Side-chain replacements in a minibinder against ClpS

The target was the ATP-dependent Clp protease adapter protein ClpS.

Target sequence: MAGERKDGGRPQWQQEGEVATRPDDRVRRPRQYRVVLLNDDYTTMEFVVMVLVEIFHHPRQRAIEIMLQVHHQGSGVAGIYPYAIAESKARRVMQLARSQGYPLRCTLEPA

Starting binder: GKEKLYKFFGKYNASKKDMKFIEILYDNRSKFNDKIKNYKDEEELYEELKKEFLKRFSDKAKELGISEEKAEILIEHFVQFLFLQIFEKILGR

Here is the predicted structure of the unmutated complex.
């Protein structure tokens, strides 16, 4: 799940024993993730457009462009978000697809 | 408790003043419960919470010596933490 360390170790969230004020350049913005739609032979173009409009909030013309990229190039980027949001949107896409009987896959990759 | 909060932020080696600010955000998170409870879209809620936390706590960040840019970064992480807690409860049930 998002934001968790890999299993196999006890978490350590405190520095050992010592307290020192440090310059604060070490905390960086959360990493962004691309939500990537993958082409398949069964999911309709109209369904992909609807997903891009309803879940990713693209205007319809842009959603059609992304859908065509998925169809012709095998994949397309639906949006870019912090991990928690990207994961939620990807899960919503696949849940909706399965409810309609479509095998549409949605993956995350670091942006 | 705050164990999950410290676990989440421990991987970033946040400074003591950063953690103090994060604890203030945590202690005030219930002020946003209605927005969290009634959200319709996770992206919109994420952006709204970032704005509201920054609006309400930018003066506190300044008091702690944290720049506005850094406060935005800490708030972005904190709002993601809140979302992961929310998703864990929904998805784990």
């Amino acid at each position: 799940m998002a934001g968790e360390r890999k299993d196999g170790g006890r978490p350590q969230w405190q520095q050992e024993g010592e307290v020192a004020t440090r310059p604060d350049d070490r905390v960086r913005r959360p990493r962004q993730y691309r939500v990537v739609l993958l082409n398949d032979d069964y999911t309709t173009m109209e369904f992909v457009v609807m997903v891009l409009v309803e879940i990713f909030h693209h205007p319809r013309q842009r959603a059609i462009e992304i859908m065509l990229q998925v169809h012709h190039q095998g994949s397309g980027v639906a949006g870019i978000y912090p991990y928690a949001i990207a994961e939620s949107k990807a899960r919503r896409v696949m849940q909706l697809a399965r409810s309609q009987g479509y095998p549409l896959r949605c993956t995350l990759e670091p942006a | 408790g705050k164990e999950k909060l410290y676990k989440f932020f421990g991987k970033y080696n946040a400074s003591k003043k950063d953690m103090k600010f994060i604890e203030i955000l945590y202690d005030n998170r219930s002020k946003f419960n209605d927005k969290i409870k009634n959200y319709k879209d996770e992206e919109e809620l994420y952006e709204e919470l970032k704005k509201e936390f920054l609006k309400r706590f930018s003066d506190k960040a300044k008091e702690l010596g944290i720049s506005e840019e850094k406060a935005e970064i800490l708030i972005e992480h904190f709002v993601q933490f809140l979302f992961l807690q929310i998703f864990e409860k929904i998805l784990g049930r």

All structures and changes in binding described here were computed, and none was checked by experiment.

The first design made the replacement Gln80→Glu in the binder's fourth helix, where the glutamine hydrogen-bonded to the backbone of target Tyr83 and Ala84. Predicted affinity was essentially unchanged. In a shifted pose, the glutamate kept only the bond to Ala84, while binder Glu42 gained a possibly compensating salt bridge to target Lys89. The starting binder remained the incumbent.

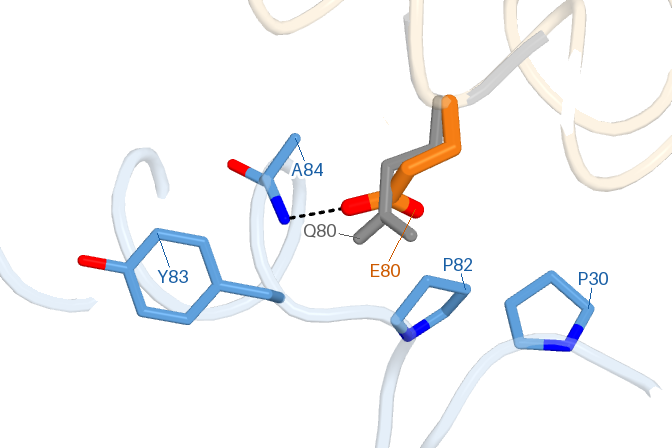
Gln80→Glu near target Pro82, Tyr83 and Ala84, with the old side chain gray, the new one orange and target residues blue. In every panel, a dashed line is a polar contact in that particular model; a bond that most other predictions lack is treated as absent in the text.

Glu42→Tyr changed a third-helix residue that lay against target Ile85, Ser88, Lys89 and Arg92, with hydrogen bonds to Ser88 and the Lys89 backbone and a salt bridge to Arg92. The modelled interface deteriorated. Tyrosine kept only a contact with Ser88, suggesting that its ring fitted this site poorly.

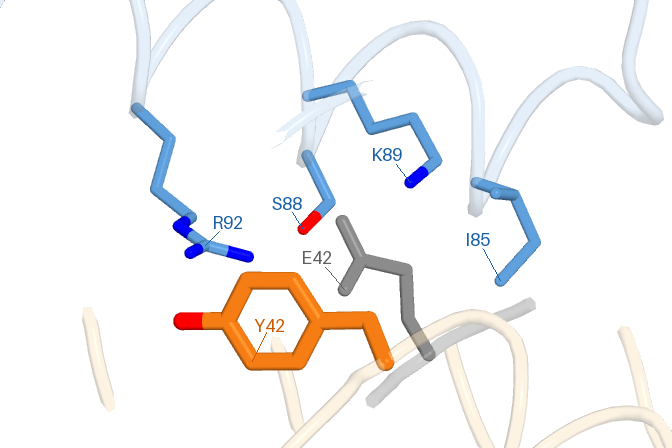
Glu42→Tyr beside target Ile85, Ser88, Lys89 and Arg92.

Lys70→Gln and Leu91→Phe came together in the fourth helix, where the lysine touched target Val27 and the leucine target Arg91. Predicted affinity was higher, and this design became the incumbent. Gln70 hydrogen-bonded to the Val27 backbone, and the broader Phe91 reached target Arg91, Arg92 and Gln95. The pose also shifted, and binder Glu42 gained a salt bridge to target Lys89. Either replacement, or both, could have supplied the benefit.

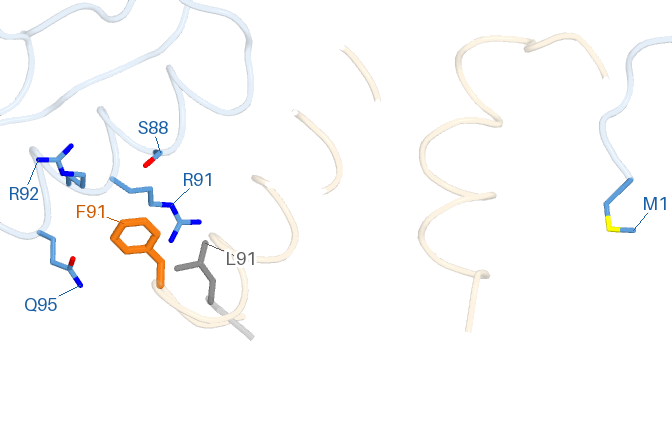
Leu91→Phe beside target Ser88, Arg91, Arg92 and Gln95.

Glu42→His exchanged the glutamate that now paired with target Lys89 and Arg92 while resting on Ile85 and Ser88. The modelled interface deteriorated sharply. Histidine retained only a hydrogen bond to Ser88, which apparently could not make up for losing both the packing and the charge pairing.

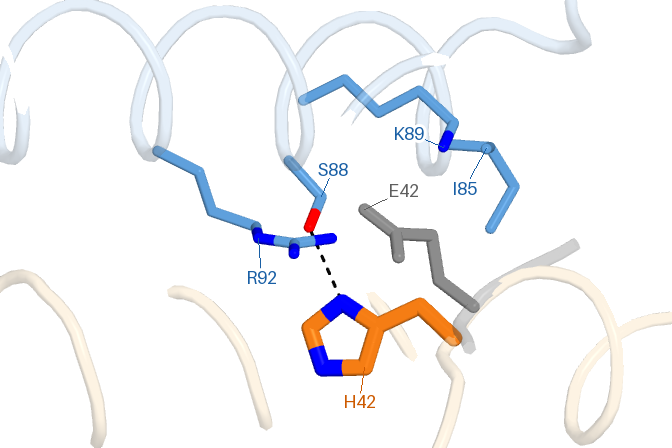
Glu42→His with target Ile85, Ser88, Lys89 and Arg92.

Glu42→Ile put a branched hydrocarbon in place of the same glutamate and its two salt bridges. Predicted affinity stayed about level, and the incumbent stood. Isoleucine made no salt bridges but still fitted against target Ile85 and Ser88, suggesting that close packing there could do much the same job as the charged residue.

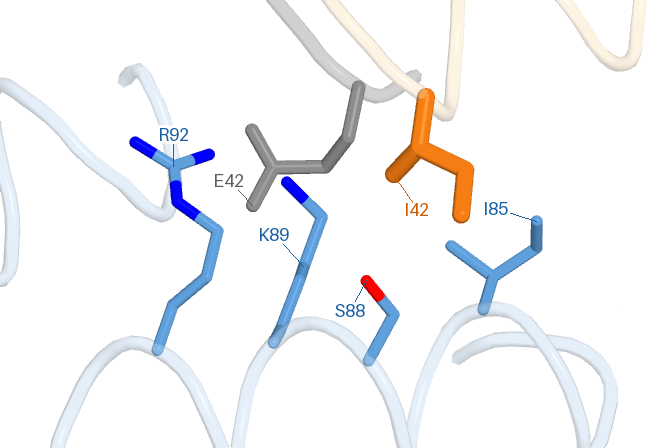
Glu42→Ile with target Ile85, Ser88, Lys89 and Arg92.

Ser15→Asp altered a binder loop residue with no lasting target contact. There was no appreciable change in predicted affinity. Asp15 and binder Asp18 both formed salt bridges to target Arg26, perhaps gaining little more than it cost to draw those charges out of water. Serine was retained.

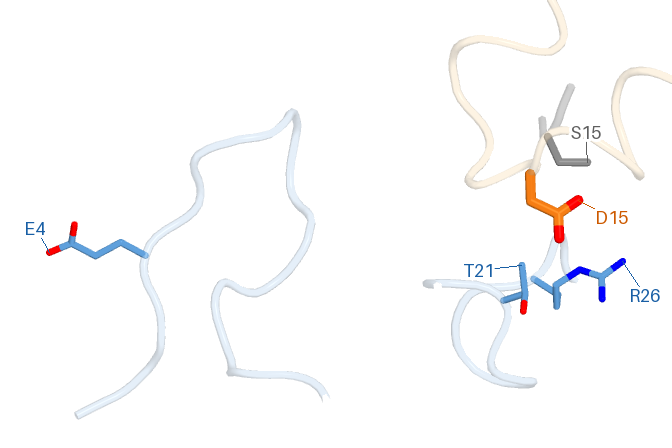
Ser15→Asp near target Glu4, Thr21 and Arg26.

The next design combined Lys16→Trp, at a second-helix position with no steady target contact, and Glu42→Tyr, at the glutamate bridging target Lys89 and Arg92. Predicted affinity was lower. Tryptophan found no partner, and tyrosine only grazed target Ile85 and Ser88. Given its earlier result alone, tyrosine was the likelier cause.

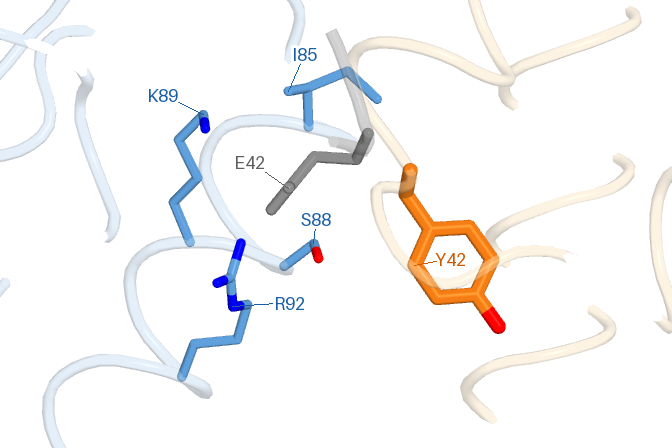
Glu42→Tyr among target Ile85, Ser88, Lys89 and Arg92.

Ser15→Glu was paired with Glu42→Ala, changing the unengaged loop serine along with the glutamate seated on the target helix from Ile85 to Arg92. The modelled interface deteriorated greatly. Glu15 paired with target Arg26, but alanine scarcely reached Ile85 and Ser88. Since an acid at binder position 15 had been tolerated before, the shortening at 42 probably did the damage, although it was not tested alone.

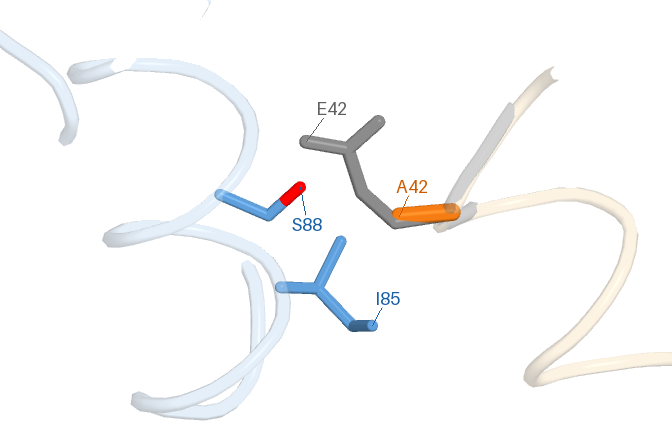
Glu42→Ala near target Ile85 and Ser88, with the old binder superimposed on the new pose.

Tyr12→Arg replaced a first-helix ring that leaned on target Val27. The modelled interface held about steady, and the incumbent stayed. Arginine only brushed the valine, a loss that a new salt bridge between binder Lys17 and target Asp24 may have offset.

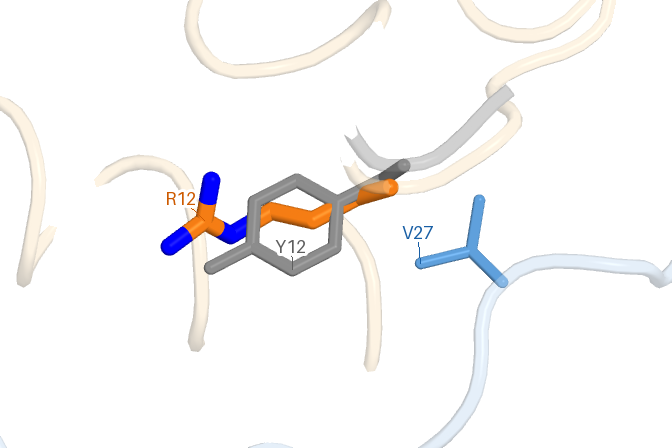
Tyr12→Arg beside target Val27.

Phe87→Val reduced a fourth-helix side chain that rested on target Ser88. The modelled interface improved, and Val87 joined Gln70 and Phe91 in the incumbent. Valine touched the same serine, so the contacts did not explain the gain. A smaller residue may simply have been easier to accommodate against the target helix.

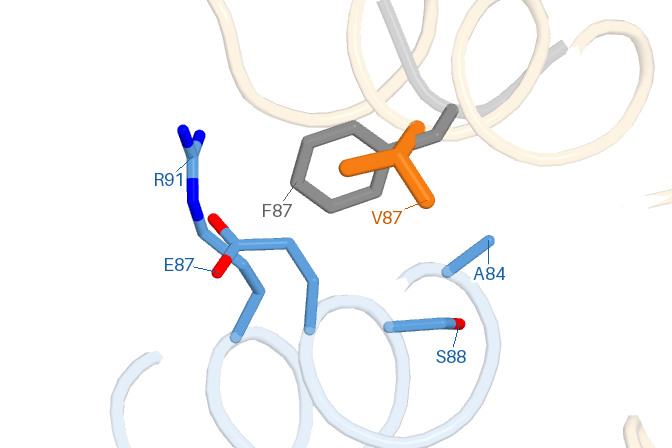
Phe87→Val facing target Ala84, Glu87, Ser88 and Arg91.

Glu42→Pro again removed the glutamate that contacted target Ile85, Ser88, Lys89 and Arg92. Predicted affinity was far lower. Proline touched only Arg92, and neighboring binder Glu43 stopped packing against Lys89. As with histidine, losing the fit against Ile85 and Ser88 along with the salt bridges was the likely cause, and proline's constrained backbone may have added to it.

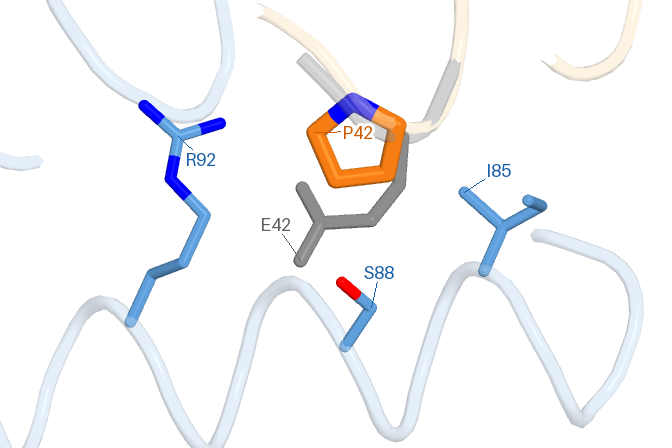
Glu42→Pro near target Ile85, Ser88 and Arg92, with the old binder overlaid on the new pose.

Glu72→Asp shortened a fourth-helix acid that formed a salt bridge to target Arg29. Predicted affinity hardly moved, and the replacement was not carried forward. Aspartate kept the bridge, so the exact reach of this side chain seemed unimportant.

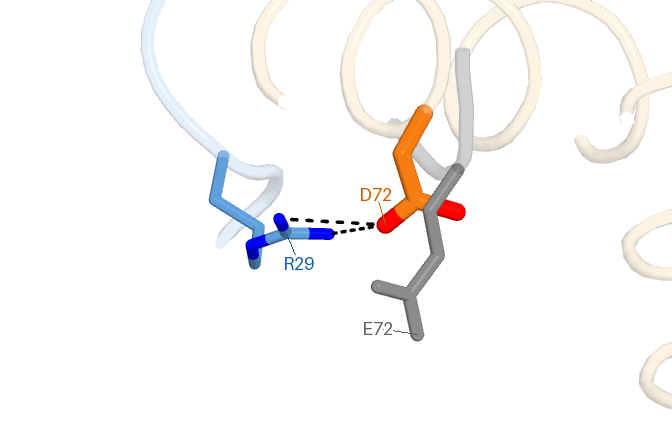
Glu72→Asp beside target Arg29.

His77→Met changed a fourth-helix residue that touched target Val27 and Pro30 and hydrogen-bonded to the backbone of Arg28. The modelled interface deteriorated. Methionine preserved both nonpolar contacts but not the hydrogen bond, which pointed to that bond as a useful anchor on the target loop. Binder Gln80 also lost contact with target Pro82.

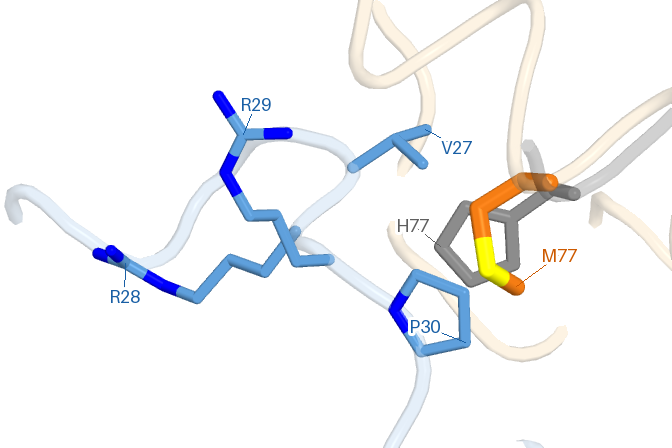
His77→Met along target Val27, Arg28, Arg29 and Pro30.

Tyr12→Phe and Glu72→Leu removed, respectively, the hydroxyl of the ring on target Val27 and the acid paired with target Arg29. Predicted affinity was much the same, leaving the incumbent in place. Phenylalanine still met Val27, whereas leucine had no stable target contact. Unless the two effects cancelled, the salt bridge from binder position 72 was dispensable.

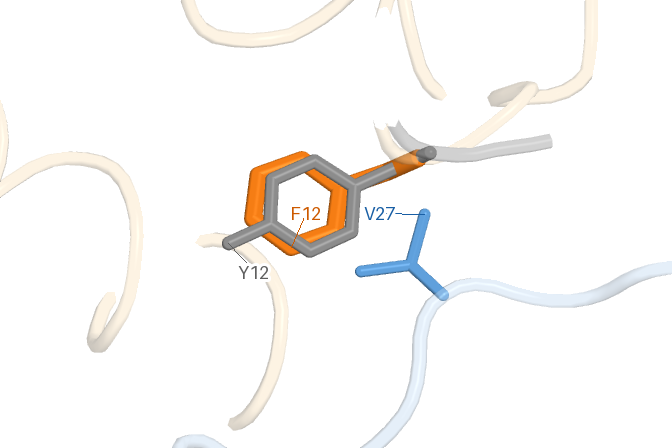
Tyr12→Phe beside target Val27.

Tyr46→Arg and Leu84→Ala replaced a third-helix ring lying on target Pro82 and Ile85 and a fourth-helix leucine lying on target Tyr83 and Ala84. The result was much lower predicted affinity. Arginine kept only Ile85, and the new alanine only target Ala84. The pose shifted, and binder Asp41 lost its hydrogen bond to target His57 and its salt bridge to Lys89. Thinner nonpolar packing was a plausible cause, but the two replacements' shares could not be separated.

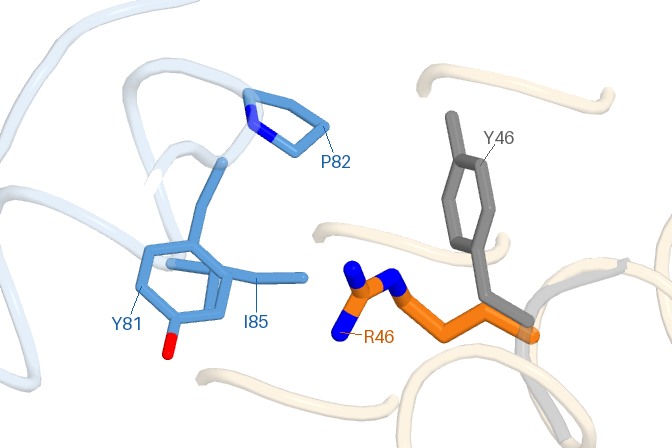
Tyr46→Arg near target Tyr81, Pro82 and Ile85, with the old binder placed on the new pose.

Ile73→Asp introduced a charge where the fourth helix nestled against target Val27, Arg28 and Arg29. The modelled interface deteriorated severely. Aspartate found a salt bridge to target Arg26 but left Val27, and the pose moved. Binder Gln70 lost its backbone hydrogen bond, and binder Glu72 and Glu76 lost their bridges to Arg29. The isoleucine's nonpolar bulk had probably kept this loop aligned with its polar partners.

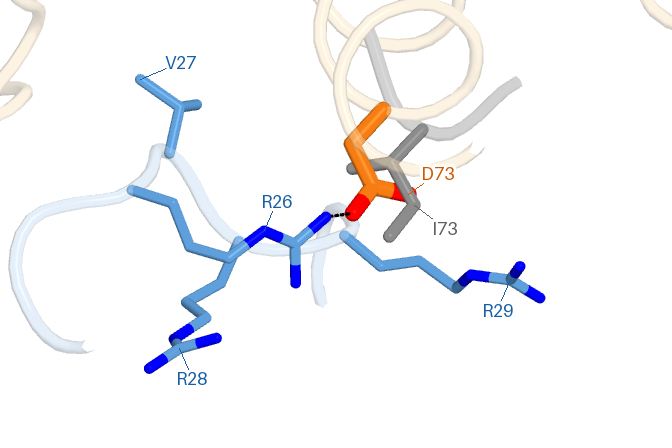
Ile73→Asp along target Arg26, Val27, Arg28 and Arg29.

Glu43→Asp shortened a third-helix acid that touched target Tyr81 and formed a salt bridge to Lys89. Predicted affinity came out lower. Aspartate kept both partners, so the local contacts offered no explanation. The bridge from binder Glu72 to target Arg29 disappeared, but it had seemed dispensable earlier.

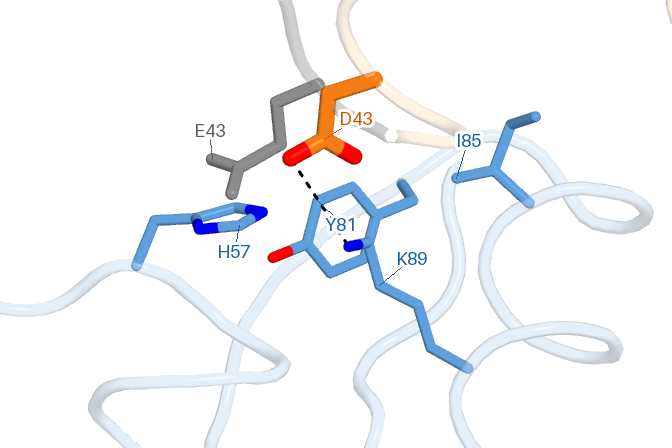
Glu43→Asp among target His57, Tyr81, Ile85 and Lys89.

Phe83→Ile exchanged a fourth-helix ring that rested on target Ile85. The modelled interface improved, making this design the incumbent. Isoleucine sat against target Ala84 instead, while binder Leu84 gained contact with target Glu87 and binder Asp41 gained a salt bridge to target Arg92. The smaller side chain may have let the helices settle together more closely.

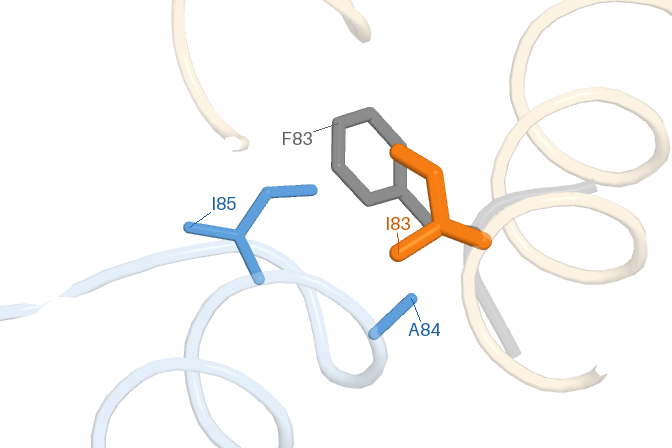
Phe83→Ile beside target Ala84 and Ile85.

The best design overall carried Lys70→Gln, Phe83→Ile, Phe87→Val and Leu91→Phe. Its predicted affinity was far higher than the starting binder's, and its interface was modelled with confidence.

Final binder: GKEKLYKFFGKYNASKKDMKFIEILYDNRSKFNDKIKNYKDEEELYEELKKEFLKRFSDKAKELGISEEQAEILIEHFVQFLILQIVEKIFGR

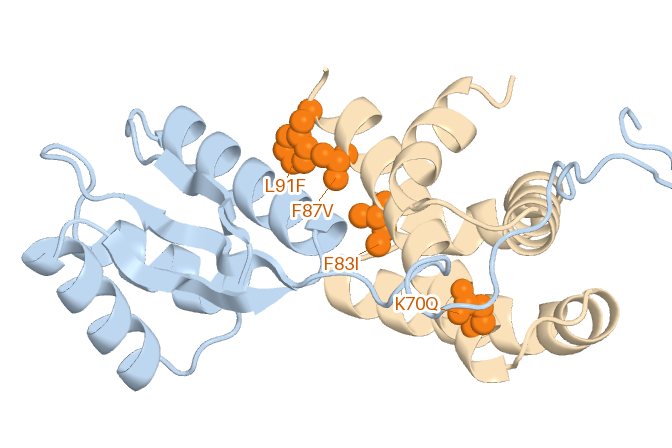
The whole final complex, with the target pale blue, the binder pale orange and side chains that differ from the start as orange spheres.

The predictions favored a binder that held two parts of ClpS. On the target loop from Val27 to Pro30, they preferred nonpolar isoleucine at binder position 73 and hydrogen-bonding histidine at 77. Along the target stretch from Tyr81 to Gln95, they preferred compact, branched residues to phenylalanine at binder positions 83 and 87, and glutamate to aspartate at 43. Binder position 42 needed a side chain that fitted against both target Ile85 and Ser88, as glutamate and isoleucine did. Binder Tyr46 with Leu84, and Gln70 with Phe91, were also favored, though tested only as pairs.

The predictions argued against tyrosine, histidine, proline and probably alanine at binder position 42, against aspartate at 73, and against trading the hydrogen bond at 77 for packing alone. Salt bridges added at binder position 15 or removed at 72 appeared to make little difference to predicted affinity.